# Antibody variants against a bacterial GIY-YIG domain-containing protein

Target sequence: MAAEAAPVAAKGARRPREKRHHHHVYVVELADQVWNEPRFRKANPDYRLGMPFVYVGMTGLDPDLRFDKHKAGIQANRFVFDYGLRLLPRLYEVYNPMPYEAAREMEVELAIGLREAGYGVWQA

Starting heavy (HC) and light (LC) variable domains, each numbered sequentially: VH: QVQLQQSGPRLVRPSQTLSLTCAISGDSVSSSEGFWSWIRQSPSRGLEWLGRTFYNSQWGNDYAVSVKSRITVNPDTSRNQFTLQLNSVTPEDTALYYCARVGDPPFAYLGLFDYWGQGTLVTVSS VL: QSALTQPASVSGSPGQSITISCTGTSSGVKRIFFVSWYQQHPDKAPKVLLYELKPASSGVSSRFSGSKSGNTASLTISGLQAEDQADYHCSSVGKKQPFVFGGGTKLTVL

The predicted pose of the binder on its target:
């Protein structure tokens, strides 16, 4: 008998005519050793020597919680699990929160911008 | 806290090398905490980023496309400073030259120049 | 030419709001990103005001705000004051280099 399962809070009634601002983009710093991965190098032909390596993602969760799930191996991106160091809030906090469609678009835009700045990037 | 003090000649002849020095106090040029840039300003072109040096496991440089063939930015760890050398100058290189730092390595590439030298006006003239 | 286009000058009266634009050119940027704004008083080095639409420090007045739409970023100064008379510069990630600057805008407070 699993008596300690927390009740799942029922999602409230659907809110017509409003977009929910429940989604977040986030950026994780990756350890330099990620550059040893051929797939990571192939994804970053414009990487500039000495620039940080990062993962860009989107989540319906708080980014801190999503990062903890990555590090625990729960629905984790392999690069974040193996190389994830910390979140970099200054790169993304200004955009959050936003609707799902906006977060999807921002995830792509942020990855493009970081690559143009010379970062090594893996996008979800 | 961090202070940048510039020195160097204010007059350079065409075809010669422009050399400037930026002395650092309150931080180390070899620290992985900062990226060290040269920026110049002229009435015709405004602000123009020229290049940088930095240490991240090894020394690295980046240079602006417009000056890449003529520029060198070098650290001097023994004197805690970094230098600009711009070869083969012309009157078009007349400008107010600044050194500047971008700190906090994960954000060092965002263009947040938090400390600036006072500036050195360099005239390139016969 | 500058990689980012700014108006050469703008003017306003005390108490008004003014906006300075910064638009990427195809020669300098693919699209503007990581936009920063700098204020420069005469004979002084530039001072960063905003990065990515937010104040660069707690010392930056809330009268300064940023926005971005498409390939154009904007700096808005509300409640214009005499001390705001200065040059204003924008920067962005460059096409083949870490950053590029706009040509600068001279703000005159009438």

All structures and binding outcomes here are computed predictions, not measurements.

## HC G60L + HC P105Y + HC F107L

HC G60 and P105 make no stable contact, while HC F107 rests on target L88, R90 and L91. What does changing all three do?

The variant is far more likely to bind, by the model, and becomes the parent, the design that variants are built on and compared with until one surpasses it. In a shifted pose, HC L60 meets target L49, HC Y105 hydrogen-bonds to target E29, and HC L107 keeps only target R90, with HC P106 picking up target L91. The added contacts probably help, though no change is isolated.

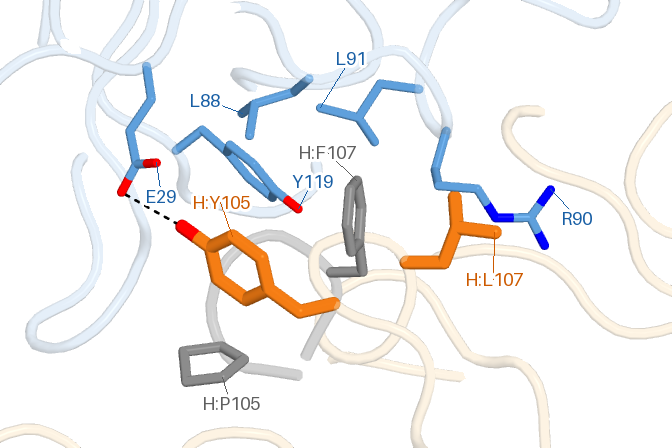
HC F107L + HC P105Y near target E29, R90 and L91, with old side chains gray, new ones orange and target residues blue. These views use one predicted model apiece and draw its polar contacts as dashes; the text counts only contacts that most of the models share.

## HC P106V + HC Y109G + HC L112A

HC P106 touches target L88, R90, L91 and Y119, HC Y109 covers target M51, P52 and Y119, and HC L112 has no steady partner. How do their replacements fare?

Together they are predicted to be neutral. HC V106 retains target R90 and L91, while HC G109 and A112 hold nothing steadily. The pose moves, and new bonds from HC N61 and D62 to target R48 may offset the lost ring.

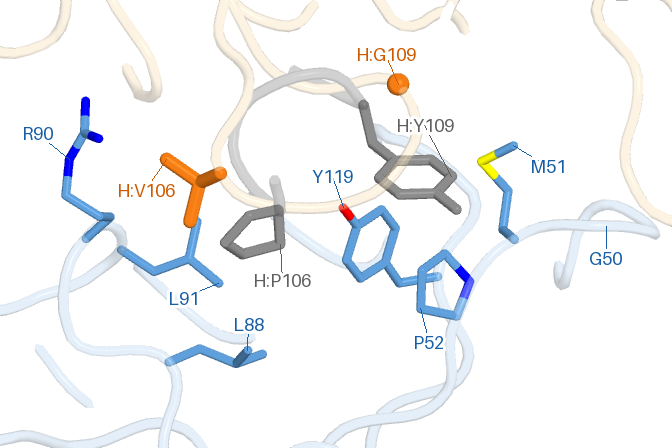
HC P106V + HC Y109G beside target M51, P52, R90, L91 and Y119.

## HC L60E + LC E52R

HC L60 lies against target L49, and LC E52 hydrogen-bonds to target Y95. What follows from adding one charge and reversing another?

The prediction is strongly deleterious. HC E60 loses target L49, although LC R52 bonds to target Y95 and the backbone of target R90 and L91. Glutamate may suit the nonpolar contact poorly, or arginine may be costly beside positive target R90.

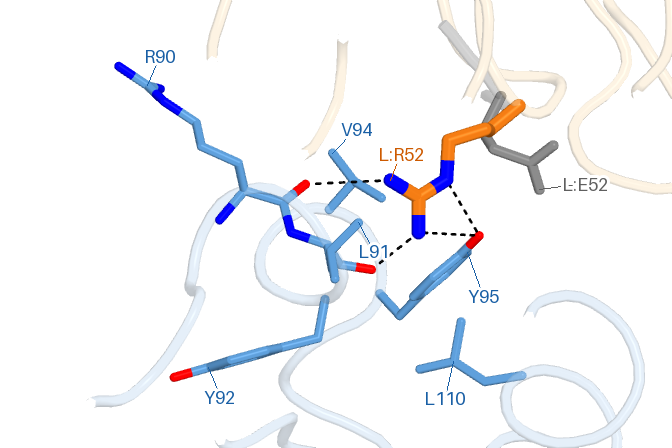
LC E52R near target R90, L91 and Y95.

## HC Y109W + HC L110K

HC Y109 contacts target M51, P52 and Y119, and HC L110 sits against target L114 and Y119. What do a larger ring and a lysine do here?

By the model, binding becomes far less likely. No reliable pose emerges, so contacts cannot explain the result. Crowding or a buried charge is plausible.

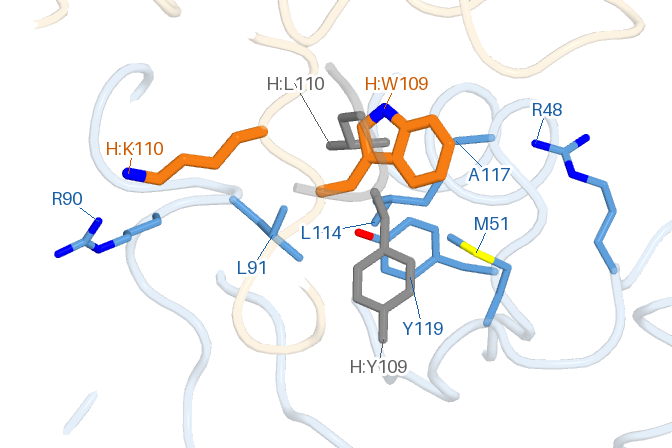
HC Y109W + HC L110K with target M51, L114 and Y119.

## HC L110K + LC V93F

What if the same lysine, replacing the leucine on target L114 and Y119, comes with a change to LC V93, which touches target A117?

This pair is also predicted to be strongly deleterious. The pose shifts and HC K110 only grazes target Y119, although LC F93 reaches target A117 and Y119. The shared lysine is the likely culprit, since a charge is poorly accommodated on a hydrophobic patch.

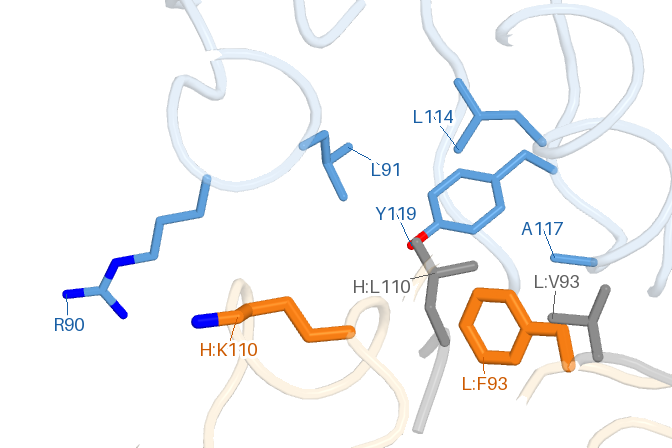
HC L110K + LC V93F near target L114, A117 and Y119.

## HC Y105K + LC R31M

HC Y105 hydrogen-bonds to target E29, and LC R31 forms a salt bridge with target E109. How do lysine and methionine compare?

The variant is less likely to bind, by the model. HC K105 finds no lasting partner, and neighboring HC P106 loses its packing. LC M31 touches target E105, M106 and E109, which apparently does not make up for those losses and the missing salt bridge.

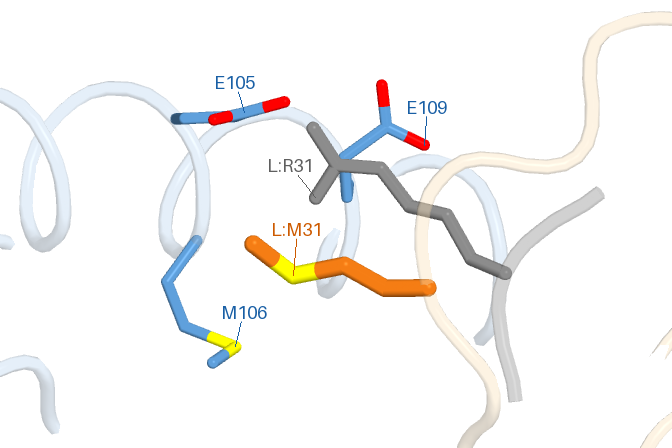
LC R31M beside target E105, M106 and E109, with the old binder overlaid on the new pose.

## HC L60R + LC E52M

HC L60 touches target L49, and LC E52 bonds to target Y95. What happens with arginine and methionine in their places?

The predicted effect is neutral. HC R60 settles on target G50, and LC M52 lies against target Y95. Packing from these long side chains may stand in for the lost contacts, suggesting that this hydrogen bond is replaceable.

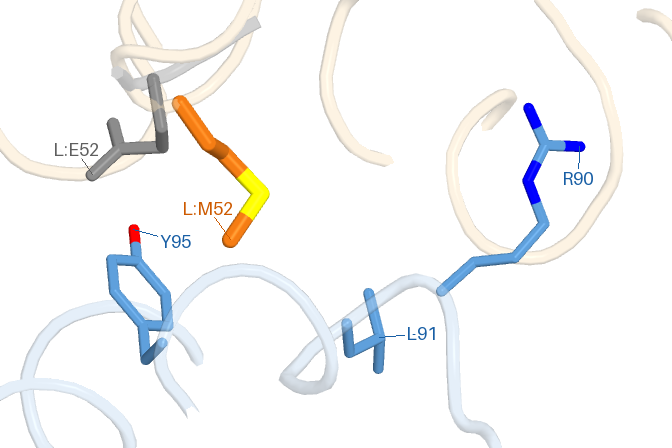
LC E52M near target R90, L91 and Y95.

## HC N56I + LC F34W

HC N56 hydrogen-bonds to the backbone of target G50, while LC F34 covers target L110, G113 and L114 on a helix. How do bulkier residues fare?

They are predicted to be strongly deleterious. HC I56 only brushes target G50. LC W34 keeps the helix contacts and bonds to the backbone of target L91, but HC L110 loses target L114. The missing hydrogen bond or crowding by tryptophan could be responsible.

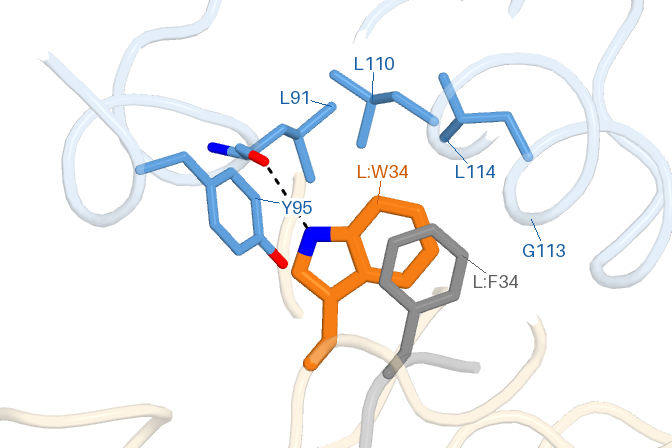
LC F34W among target L91, L110, G113 and L114.

## HC N56W + HC Y105P

HC N56 and Y105 hydrogen-bond to target G50 and E29, respectively. What comes of a tryptophan and a return to proline?

The model makes this variant far less likely to bind. HC W56 merely rests on target G50, HC P105 has no stable contact, and HC P106 loses target L88, L91 and Y119. Giving up polar anchors in two loops probably explains the drop.

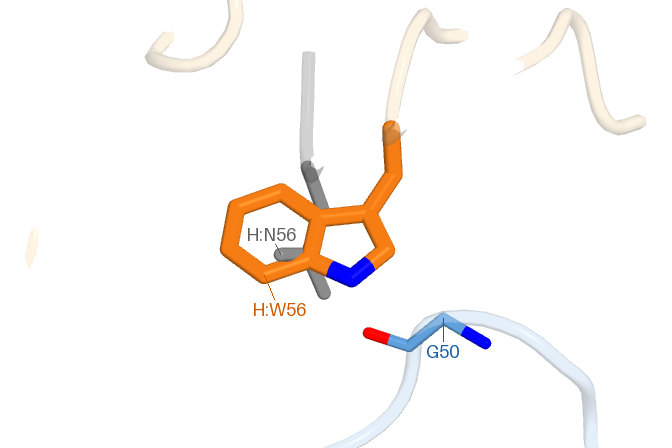
HC N56W beside target G50.

## HC F35A + LC G94T

HC F35 has no steady target contact, and LC G94 only skims target E116. What does shrinking one and enlarging the other do?

The pair is predicted to be beneficial, giving a new parent. HC A35 still lacks a partner, and LC T94 just grazes target R48 and E116. The benefit may be indirect: LC K95 gains a salt bridge with target D46, while HC F54 and Y105 reach target M51 and P52, respectively.

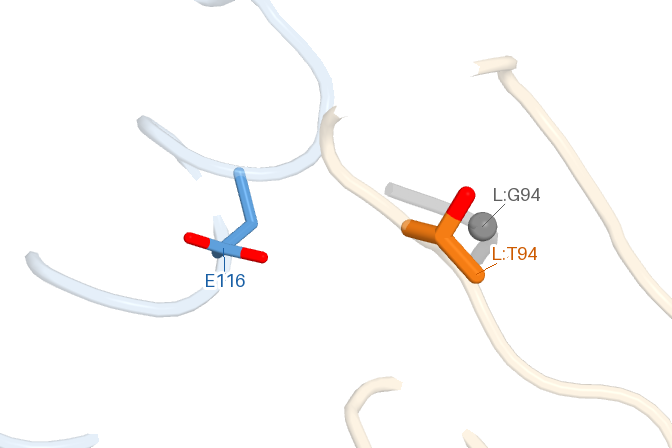
LC G94T near target E116.

## HC N56R + LC F33Y

HC N56 bonds to the backbone of target G50, and LC F33 lies across target I112, G113 and E116. Do arginine and tyrosine make a difference?

Binding is about as likely as before, by the model. HC R56 keeps the hydrogen bond and LC Y33 covers the same residues, so both probably do their predecessors' jobs.

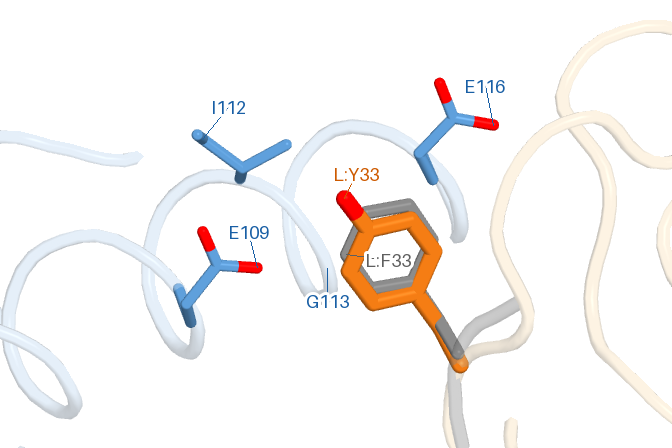
LC F33Y beside target I112, G113 and E116.

## HC P106I + LC K54R

HC P106 nestles against target L88, R90 and L91, and LC K54 touches target V94. What does replacing both bring?

A deleterious effect is predicted. HC I106 trades target R90 for target P52, and HC L110 loses target L114, while LC R54 keeps target V94. Proline's rigid ring may help hold the CDR-H3 loop in shape.

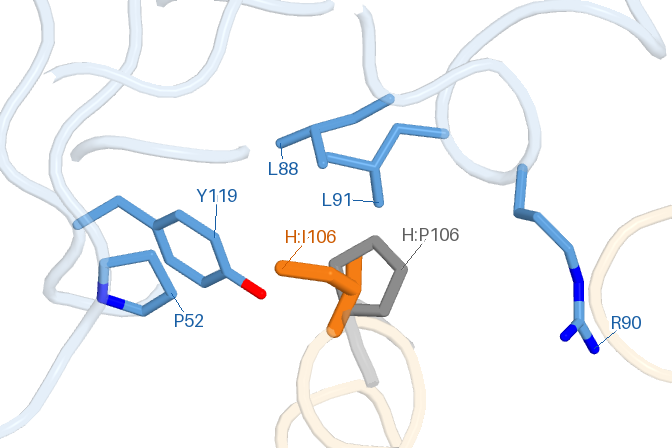
HC P106I near target P52, L88, R90 and L91.

## HC N56L + HC L110Y

HC N56 bonds to target G50, and HC L110 contacts target L114 and Y119. How do leucine and tyrosine serve instead?

This variant is much less likely to bind, by the model. HC L56 loses the hydrogen bond, and HC Y110 contacts target A117 and Y119 but misses target L114. Either loss could matter, as both echo earlier deleterious variants.

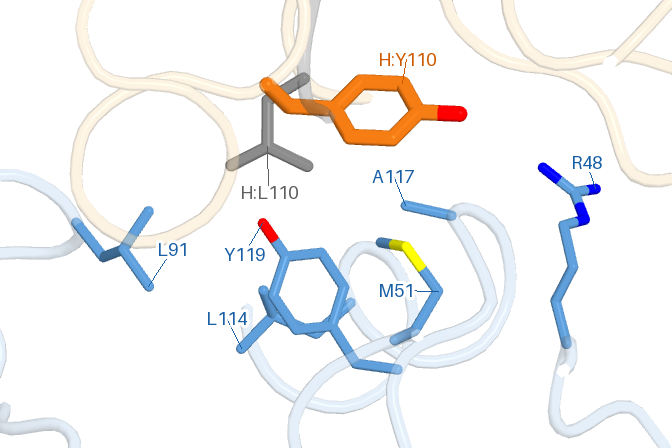
HC L110Y with target L114, A117 and Y119.

## HC P106I + LC R31M

HC P106 rests on target L88, R90 and L91, and LC R31 pairs with target E109. What happens when these two changes meet?

They are predicted to be deleterious. HC I106 loses target R90, and LC M31 touches target M106 and E109 without a salt bridge. Lost rigidity and lost charge pairing are both plausible causes, since neither change is tested alone.

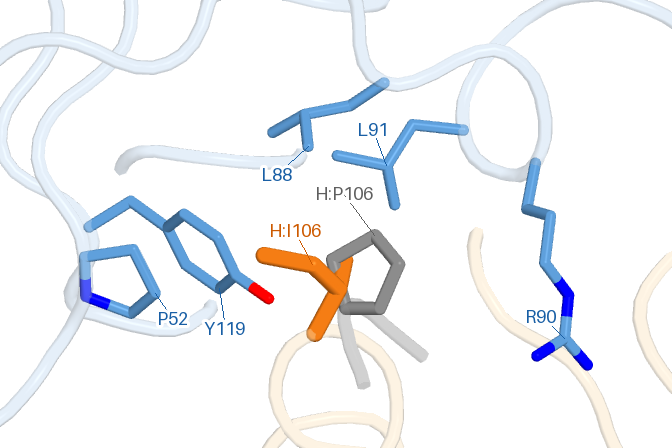
HC P106I beside target L88, R90, L91 and Y119.

## HC L60Y + LC K54R

HC L60 touches target L49, and LC K54 touches target V94. What do tyrosine and arginine do there?

The variant is more likely to bind, by the model, and becomes the parent. HC Y60 spans target L49 and G50, LC R54 stays on target V94, and LC T94 and P98 engage target R48. The broader ring may seat this target loop better, though the arginine could contribute.

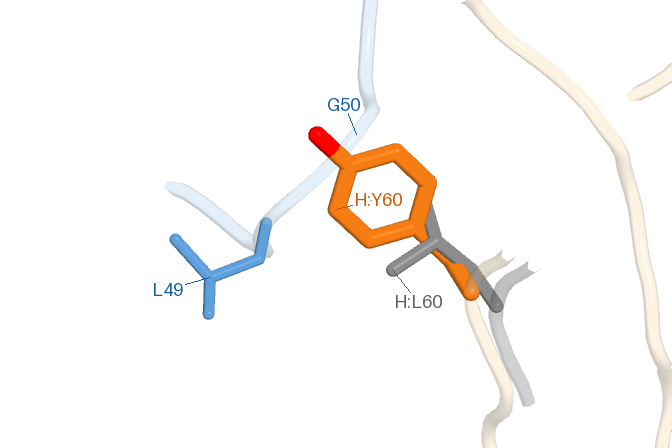
HC L60Y near target L49 and G50.

## What the predictions favor

The best design carries HC F35A + HC G60Y + HC P105Y + HC F107L + LC K54R + LC G94T. By the model, it is far more likely to bind than the start, with a confidently predicted interface.

Its sequences: VH: QVQLQQSGPRLVRPSQTLSLTCAISGDSVSSSEGAWSWIRQSPSRGLEWLGRTFYNSQWYNDYAVSVKSRITVNPDTSRNQFTLQLNSVTPEDTALYYCARVGDYPLAYLGLFDYWGQGTLVTVSS VL: QSALTQPASVSGSPGQSITISCTGTSSGVKRIFFVSWYQQHPDKAPKVLLYELRPASSGVSSRFSGSKSGNTASLTISGLQAEDQADYHCSSVTKKQPFVFGGGTKLTVL

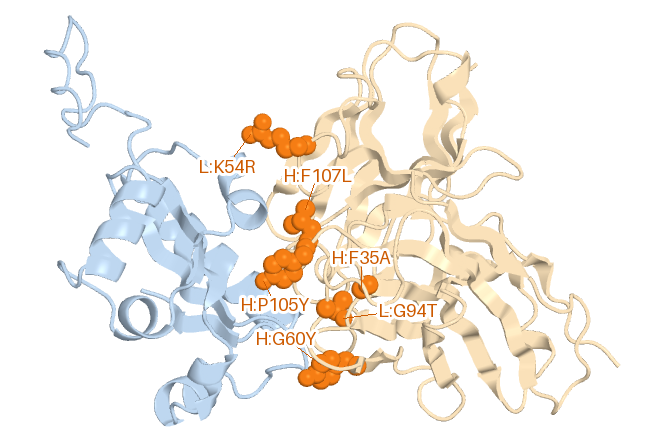
The whole final complex, with the target pale blue, the binder pale orange and side chains that differ from the start as orange spheres.

Along the target's helices, the predictions favor leucine at HC 110 against target L114, proline at HC 106 against target R90 and L91, phenylalanine or tyrosine at LC 33, and phenylalanine at LC 34. The target loop around L49 and G50 suits tyrosine at HC 60 and a hydrogen-bond donor at HC 56. Favored polar links join HC Y105 to target E29, LC R31 to target E109, and LC K95 to target D46.

The predictions disfavor lysine or tyrosine at HC 110, hydrophobic residues at HC 56, isoleucine at HC 106, losing HC Y105 or LC R31, and HC L60E + LC E52R. Because every variant combines changes, each single-position preference remains an inference.